A nanobody against ICEBs1 excisionase

The target is ICEBs1 excisionase from Eubacteriales: MDDKVSVKTKEDYPIILTPSHVAEIMGCCSTSATKYINEANLELKRRGLLVNIIKNARIPRDRFFEIYGI

The starting nanobody is: QVQLVESGGGLVQAGGSLRLSCAASGRTSDVFAMGWFRQAPGKERESVAAINRNGGYAHYADSVKGRFTISRDNSKNTVYLQMNSLKPEDTAVYYCAAKVPREGGPSPVSYYWGQGTQVTVSS

In silico complex, binder last:
Amino acid sequence: MDDKVSVKTKEDYPIILTPSHVAEIMGCCSTSATKYINEANLELKRRGLLVNIIKNARIPRDRFFEIYGI
Amino acid sequence: QVQLVESGGGLVQAGGSLRLSCAASGRTSDVFAMGWFRQAPGKERESVAAINRNGGYAHYADSVKGRFTISRDNSKNTVYLQMNSLKPEDTAVYYCAAKVPREGGPSPVSYYWGQGTQVTVSS
């Protein structure tokens, strides 16, 4: 039987993630997705990485996956 | 708080297939991903595959892409790893893991682990 359903991987997402992308990745609602993005960006800032805080809840894709280990 | 029970391991010839299962119970509402790690003797535990809570996103290690498939059954709170075209280097103890958000501390992720199930691939 075909066990594969339309399952996305990291490479299916653009270089910059929006709350809509993160909601899909984490399996959550938009409000929670925005929270995940904001917490990850705060962690990136705390680590001393030079990240311009992007208004409207945005995060670099590879950094998001690195922070949440997915 | 989250209990994970693996099953389905065993001995199989190279080129064969196995399907691992991991049943989750307890406080699973915070789990944002589940997956599989493996550890061969004398080596570090390594990520194999992960799937998000609704099954719409998955990640695979490069060494298993195209051979292993992770999936979940929402009705049973169970995650599966279908392992095809097995090679002797896939021999390891396979551990189920559940990931939850961590507040505070140096990592935003906490892990829960199962006890592991042995997979042995003979040539």
């Amino acid at each position: 039987m075909d066990d594969k359903v339309s399952v996305k991987t990291k490479e299916d997402y653009p270089i910059i993630l929006t709350p809509s992308h993160v909601a899909e990745i984490m399996g959550c609602c938009s409000t929670s997705a925005t929270k995940y993005i904001n917490e990850a960006n705060l962690e990136l800032k705390r680590r001393g990485l030079l990240v311009n805080i992007i208004k409207n809840a945005r995060i670099p894709r590879d950094r998001f996956f690195e922070i949440y280990g997915i | 708080q989250v209990q994970l029970v693996e099953s389905g391991g065993g001995l199989v010839q190279a080129g064969g297939s196995l399907r691992l299962s991991c049943a989750a119970s307890g406080r699973t509402s915070d789990v944002f991903a589940m997956g599989w790690f493996r550890q061969a003797p004398g080596k570090e535990r390594e990520s194999v595959a992960a799937i998000n809570r609704n099954g719409g996103y998955a990640h695979y290690a490069d060494s298993v892409k195209g051979r292993f498939t992770i999936s979940r059954d929402n009705s049973k709170n169970t995650v599966y790893l279908q392992m095809n075209s097995l090679k002797p280097e896939d021999t390891a103890v396979y551990y189920c893991a559940a990931k939850v958000p961590r507040e505070g501390g140096p990592s935003p992720v906490s892990y829960y682990w199962g006890q592991g199930t042995q997979v042995t691939v003979s040539s």

The site spans the target's loop around K8, helical residues including I25, M26 and Y36, and the tail from F65 to I70. Numbering runs sequentially along each chain, without an antibody scheme. Every structure and outcome here is computed, and none has been checked by experiment. The starting design is the first lead.

1. Problem: Binder R53, in CDR2, lies against target G27 and hydrogen-bonds to its backbone, while binder G56 pairs backbones with target K8. If R53L and G56N were made, would predicted binding suffer? Solution: Yes, it would. The variant has no reliable placement. Leucine cannot supply arginine's side-chain hydrogen bond, which may matter, but the substitutions are not tested apart.

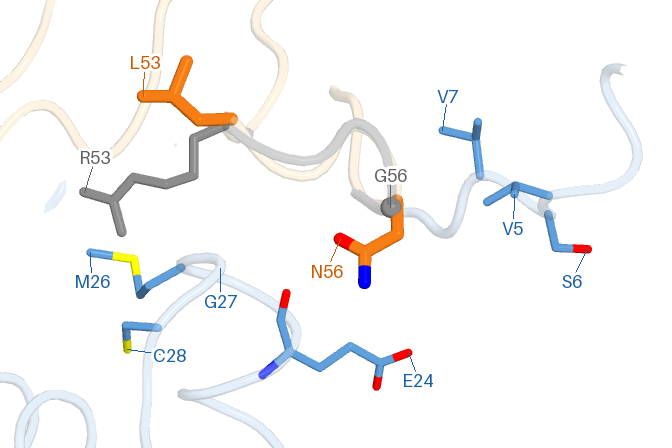
G56N and R53L near target V7, E24 and G27, with old side chains gray, new ones orange and target residues blue. In every panel, a dashed line is a polar contact in that particular model; the text counts only contacts that most of the models share.

2. Problem: Binder Y57 touches target K8, T9, Y13, I25, F65 and I70, also bonding to the I70 backbone; P108, in CDR3, rests on target I67 and Y68. Summarise the predicted consequence of Y57N with P108Y. Solution: Greatly reduced binding. No dependable complex emerges. Small, polar asparagine probably cannot replace a ring among these largely hydrophobic neighbours, though added bulk at 108 may contribute.

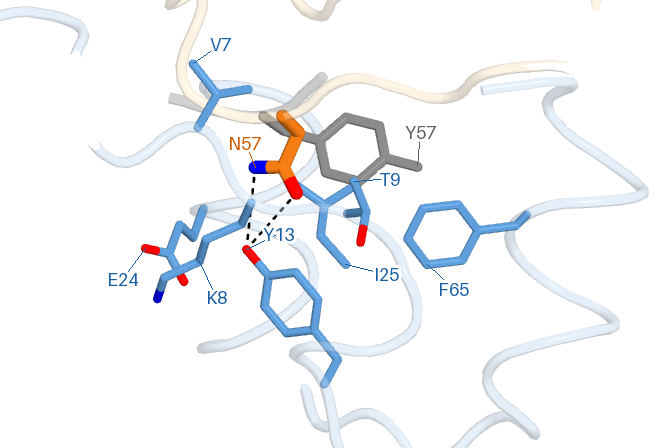
Y57N with target K8, Y13, I25 and F65.

3. Problem: Binder P108 sits against target I67 and Y68, and Y111 has no lasting target contact. Report the expected binding outcome of P108V with Y111D. Solution: Likely improved, and this becomes the current lead. V108 keeps both partners and adds target E39, while D111 makes no steady contact. Binder K99 trades its hydrogen bond to target G69 for simple contact, and Y57 loses target Y13. Valine may fit this hydrophobic edge better, but an indirect effect of D111 remains possible.

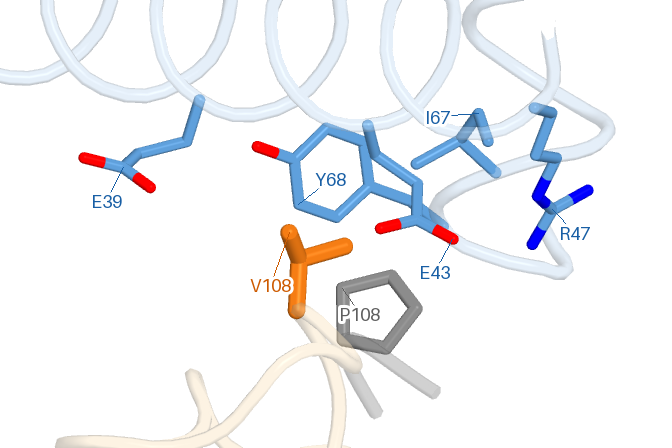
P108V with target E39, I67 and Y68.

4. Problem: Binder A33, in CDR1, grazes target I70, R53 bonds to target G27, and K99 leans on target G69. Is my colleague right that A33W, R53H and K99L together should bind more poorly than the current lead? Solution: Yes, the prediction agrees. W33 reaches target I25, M26 and I70, but H53 loses the hydrogen bond and L99 disengages. The binder shifts, pulling its F32 off target M26 and Y68 and its P101 off target Y36. Tryptophan's bulk may win contacts at its neighbours' expense.

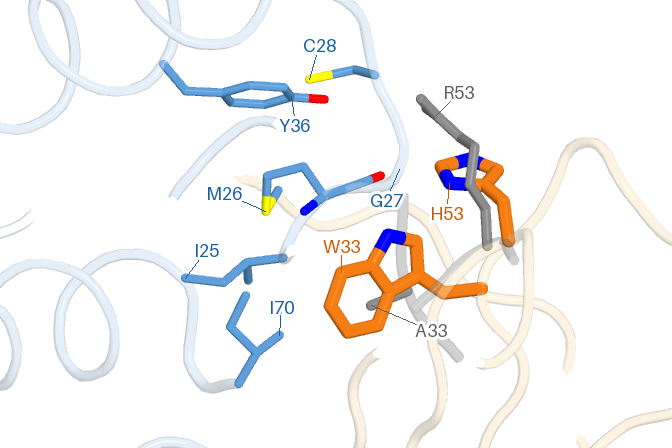
R53H and A33W with target I25, M26, G27 and I70.

5. Problem: Binder Y57 now contacts target T9, I25 and F65 and bonds to the I70 backbone; K99 meets target G69. State whether Y57Q with K99S is favourable for predicted binding. Solution: Strongly unfavourable. The model finds no convincing arrangement. Both side chains become smaller, and losing the ring at 57 is again a plausible cause.

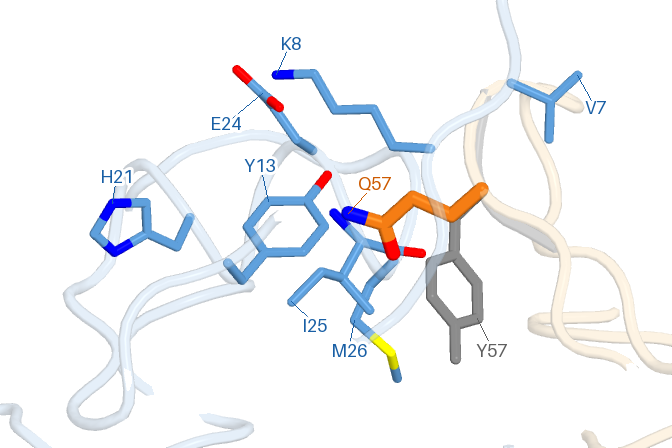
Y57Q, laid onto the earlier design's pose, with target K8, Y13 and I25.

6. Problem: Binder F32 nestles against target M26, Y68 and I70, R53 bonds to target G27, and N54 brushes that same glycine. If F32Y, R53L and N54G were made, would predicted binding suffer? Solution: Yes, severely. The complex is too uncertain for contacts to explain the loss. R53L recurs from step 1, which casts suspicion on it without isolating it.

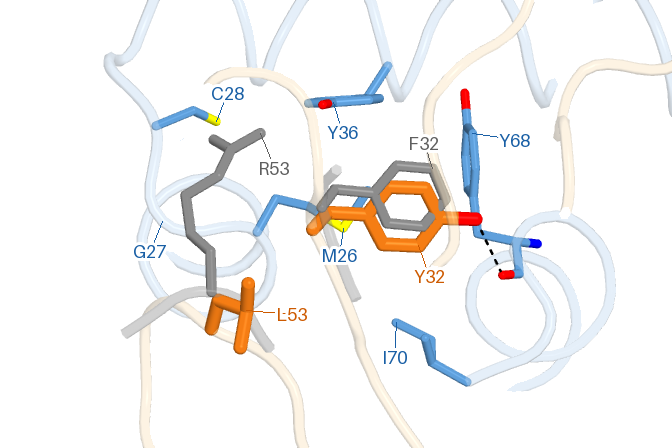
F32Y and R53L with target M26, G27, Y68 and I70.

7. Problem: In CDR2, G55 skims target V7, G56 pairs with the target's K8 backbone, and Y57 lies against target T9, I25 and F65. Summarise the predicted consequence of G55D, G56E and Y57S. Solution: Greatly reduced binding. No trustworthy pose results. Serine removes the ring, and replacing both glycines with acids may restrict the loop or repel nearby target E24.

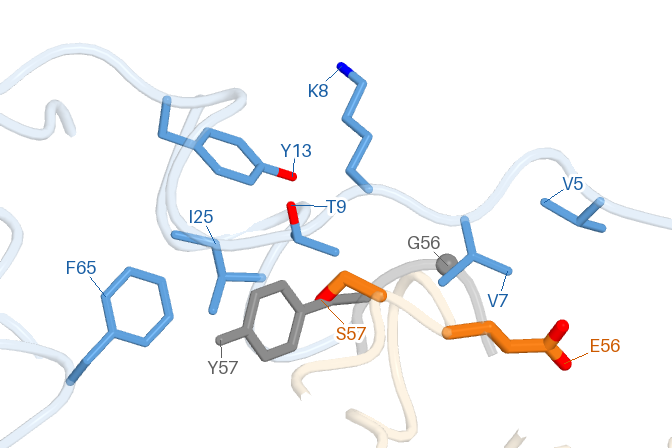
Y57S and G56E, laid onto the earlier design's pose, with target V7, K8, I25 and F65.

8. Problem: Binder N52 bonds to the backbone of target E24 and I25, and V108 contacts target E39, I67 and Y68. Report the expected binding outcome of N52Y with V108D. Solution: Likely much impaired. Y52 settles against target I25, M26 and F65 and bonds to the Y68 backbone, while D108 makes only glancing contacts. The pose moves, breaking the hydrogen bonds of binder R53 and Y57. Tyrosine may be too large for asparagine's place, and aspartate probably suits the hydrophobic edge poorly.

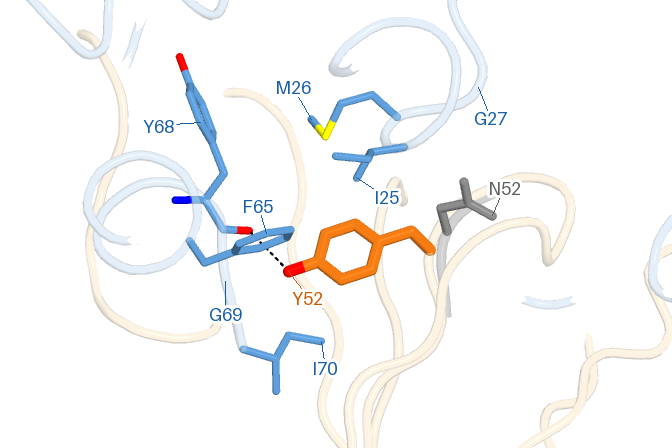
N52Y with target I25, M26, F65 and Y68.

9. Problem: Binder G56 pairs with target K8, Y57 covers target T9, I25 and F65, and the P106 backbone bonds to target R46. My colleague expects G56Q, Y57K and P106Y to weaken binding; do you agree? Solution: Yes, the predicted loss is large. Q56 pairs with target S6 instead, K57 touches only target K8, and the Y106 backbone bonds to target R47. Binder R53 loses its bond to target G27. CDR2 seems to slip, perhaps because charged lysine cannot fill the ring's place.

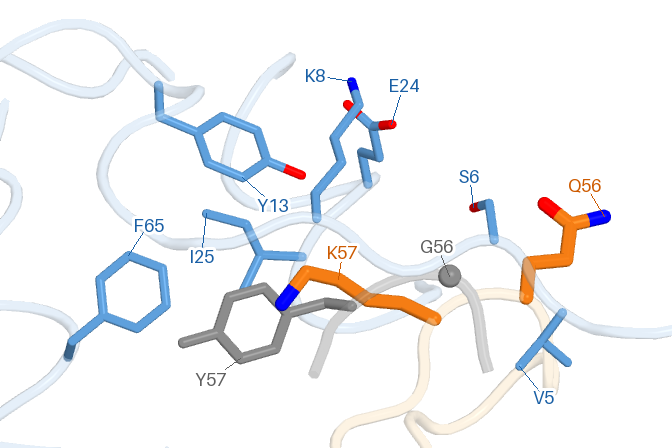
Y57K and G56Q with target S6, K8, I25 and F65.

10. Problem: Binder G56 holds the backbone of target K8, K99 touches target G69, and V109 rests on target Y68. State whether G56R, K99N and V109A together are favourable for predicted binding. Solution: Strongly unfavourable. R56 retains the backbone pairing and reaches target E24, but N99 and A109 lose their partners. Binder F32, P101 and V108 also shed contacts. The shortened CDR3 side chains are the likelier cause.

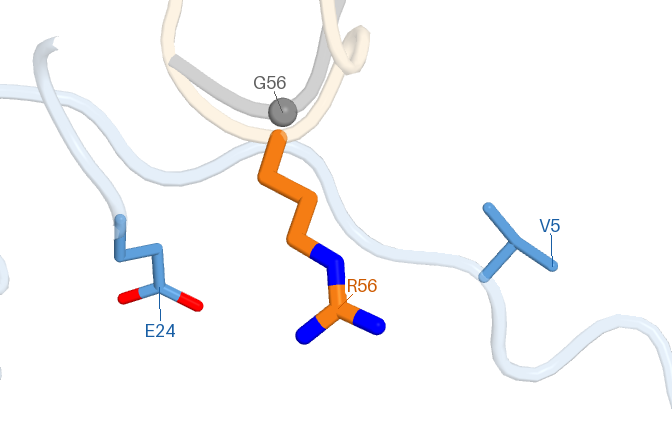
G56R with target V5 and E24.

11. Problem: Binder F32 touches target M26, Y68 and I70; Y57 meets target T9, I25 and F65 and bonds to the I70 backbone; H59 just reaches target I70. If F32Y, Y57F and H59T were made, would predicted binding suffer? Solution: No, it would improve, making this the current lead. Y32 gains a hydrogen bond to the target's Y68 backbone. F57 gives up its hydrogen bond but adds contact with target K8, K10, Y13 and I70, and T59 fits against target K10 and I70. Losing the hydroxyl may let the ring seat more fully, though credit belongs to the set.

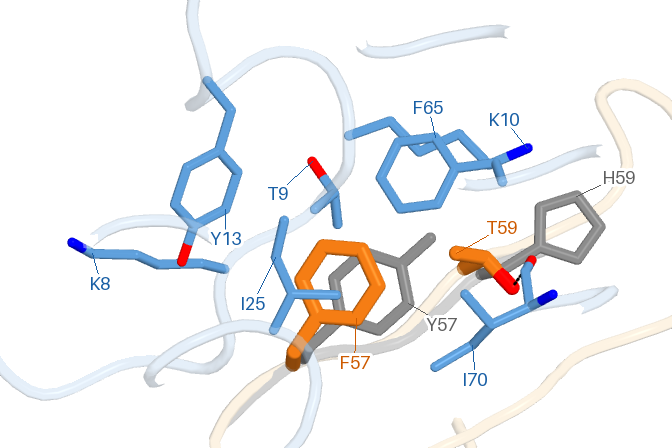
Y57F and H59T with target K10, Y13, I25, F65 and I70.

12. Problem: Binder A50 lightly touches target I70, and F57 lies among target K8, T9, K10, Y13, I25, F65 and I70. Summarise the predicted consequence of A50G with F57I. Solution: Greatly reduced binding. G50 makes no lasting contact, and I57 misses target K10, F65 and I70. Binder N52 loses its bond to target E24, and T59 leaves target K10. Hydrophobicity alone seems insufficient at 57; a ring's breadth probably matters.

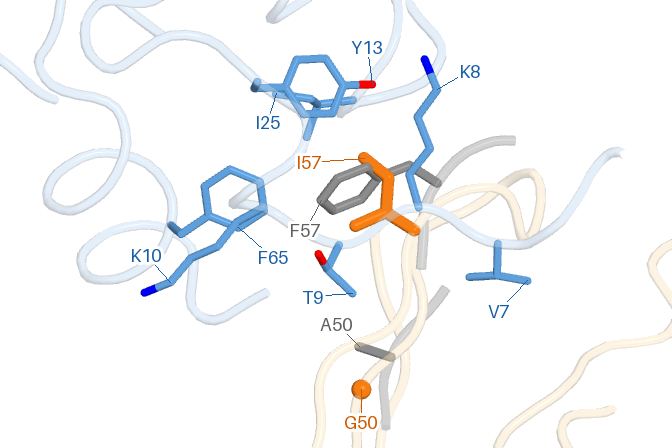
F57I and A50G with target K10, Y13, I25 and F65.

13. Problem: Binder F57 occupies that same pocket, and V108 currently touches target E43, I67 and Y68. Report the expected binding outcome of F57Y with V108Y. Solution: Likely much impaired. Y57 loses target K8, Y108 loses target Y68, and binder T59 parts from target K10. Binder E103 also approaches the like-charged target E39. Either tyrosine may be too large for its present surroundings.

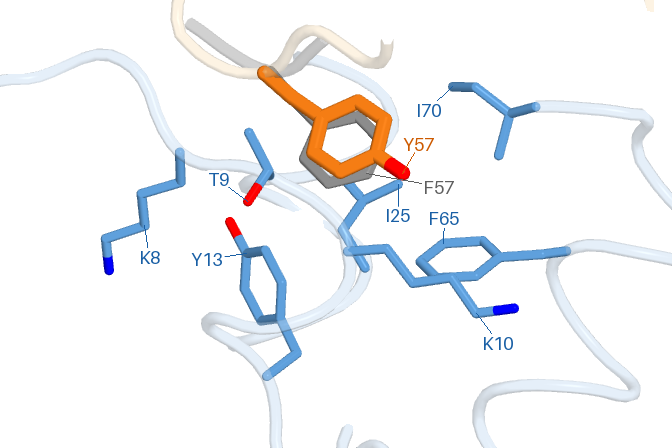
F57Y with target K8, K10, Y13 and F65.

14. Problem: Binder F57 spans the pocket from target K8 to I70, and K99 abuts target G69. Is it true, as my colleague thinks, that F57Y with K99R should bind more poorly? Solution: Yes, far more poorly in the prediction. Y57 and R99 bond to the backbones of target I70 and G69 respectively, yet Y57 loses target I25 and binder T59 again leaves target K10. The new hydrogen bonds apparently do not repay the lost fit.

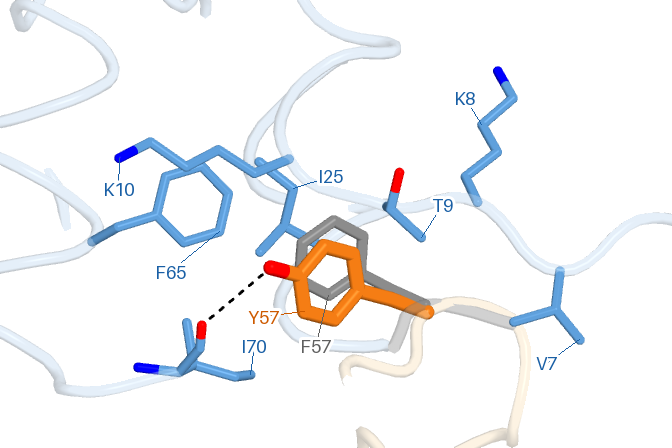
F57Y with target K10, I25, F65 and I70.

15. Problem: Binder F57 sits in its pocket, P106 grazes target E43 and R46, and V108 meets target E43, I67 and Y68. State whether F57Y, P106T and V108A together are favourable for predicted binding. Solution: Strongly unfavourable. Y57 loses target K8, while T106 and A108 make only faint contacts. Steps 13 to 15 all carry F57Y and all separate binder T59 from target K10. This suggests that the hydroxyl, tolerated in earlier leads, disturbs the current arrangement, although F57Y is never tested alone.

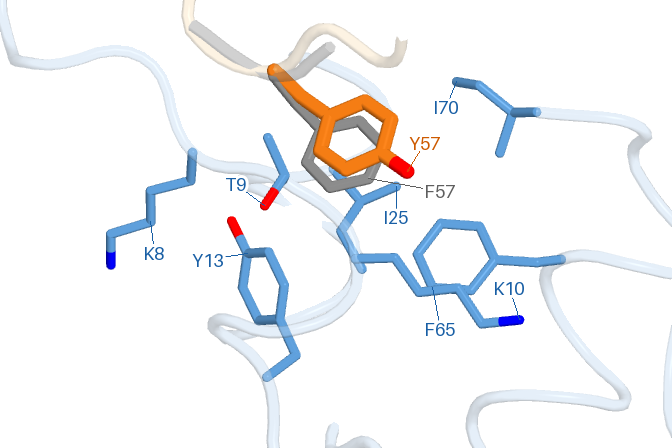
F57Y with target T9, K10, I25 and I70.

16. Problem: Binder G56 pairs backbones with target K8, and P101, in CDR3, touches target Y36. If G56R and P101F were made, would predicted binding suffer? Solution: No, it would improve, and both are kept. R56 preserves the pairing, while F101 spreads across target K35, Y36, E39 and Y68. Binder E103 gains target K35, though it nears target E39; binder A33 and F57 lose target I70, and V108 loses target I67. The new ring is the likelier source of the gain, but it is not isolated.

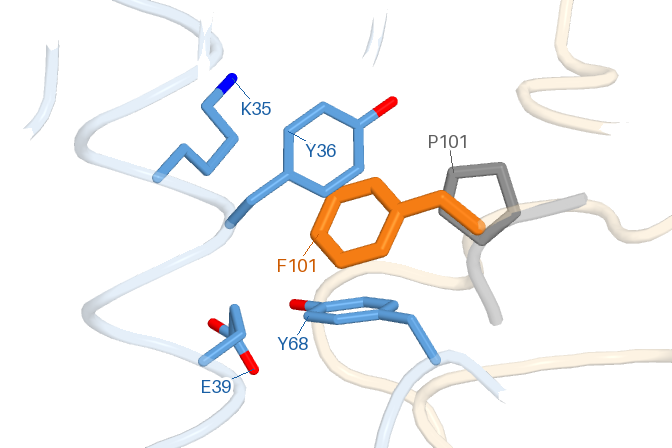
P101F with target K35, Y36, E39 and Y68.

The best design carries F32Y, G56R, Y57F, H59T, P101F, P108V and Y111D, and is predicted to bind far better than the start: QVQLVESGGGLVQAGGSLRLSCAASGRTSDVYAMGWFRQAPGKERESVAAINRNGRFATYADSVKGRFTISRDNSKNTVYLQMNSLKPEDTAVYYCAAKVFREGGPSVVSDYWGQGTQVTVSS

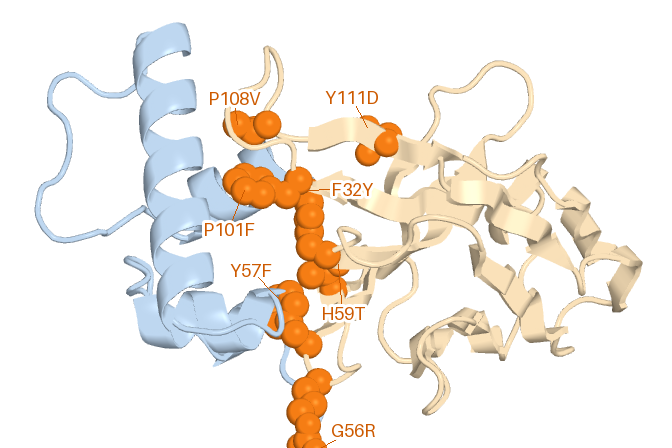
The whole final complex, target pale blue and binder pale orange, with side chains that differ from the start as orange spheres.

What does this target want? The predictions favor aromatic side chains at three binder positions: phenylalanine at 57, among target Y13, I25 and F65; tyrosine at 32, against target M26 and Y68; and phenylalanine at 101, beside target Y36 and Y68. They favor threonine at 59 against target K10 and I70, and valines at 108 and 109 near target E39 and Y68.

Polar contacts complete the modelled interface. Binder N52 bonds to the backbone of target E24 and I25, and binder 56 and 58 pair backbones with target K8. Binder E103 forms a salt bridge with target K35, as does framework K65 with target E11. Binder R53 and K99, against target G27 and G69, appear worth keeping.

The predictions disfavor designs with a non-aromatic residue at 57, a return to tyrosine there alongside T59, bulky rings at 33 or 52, aspartate, alanine or tyrosine at 108, or alanine at 109. Because every step combines substitutions, each of these preferences remains an inference.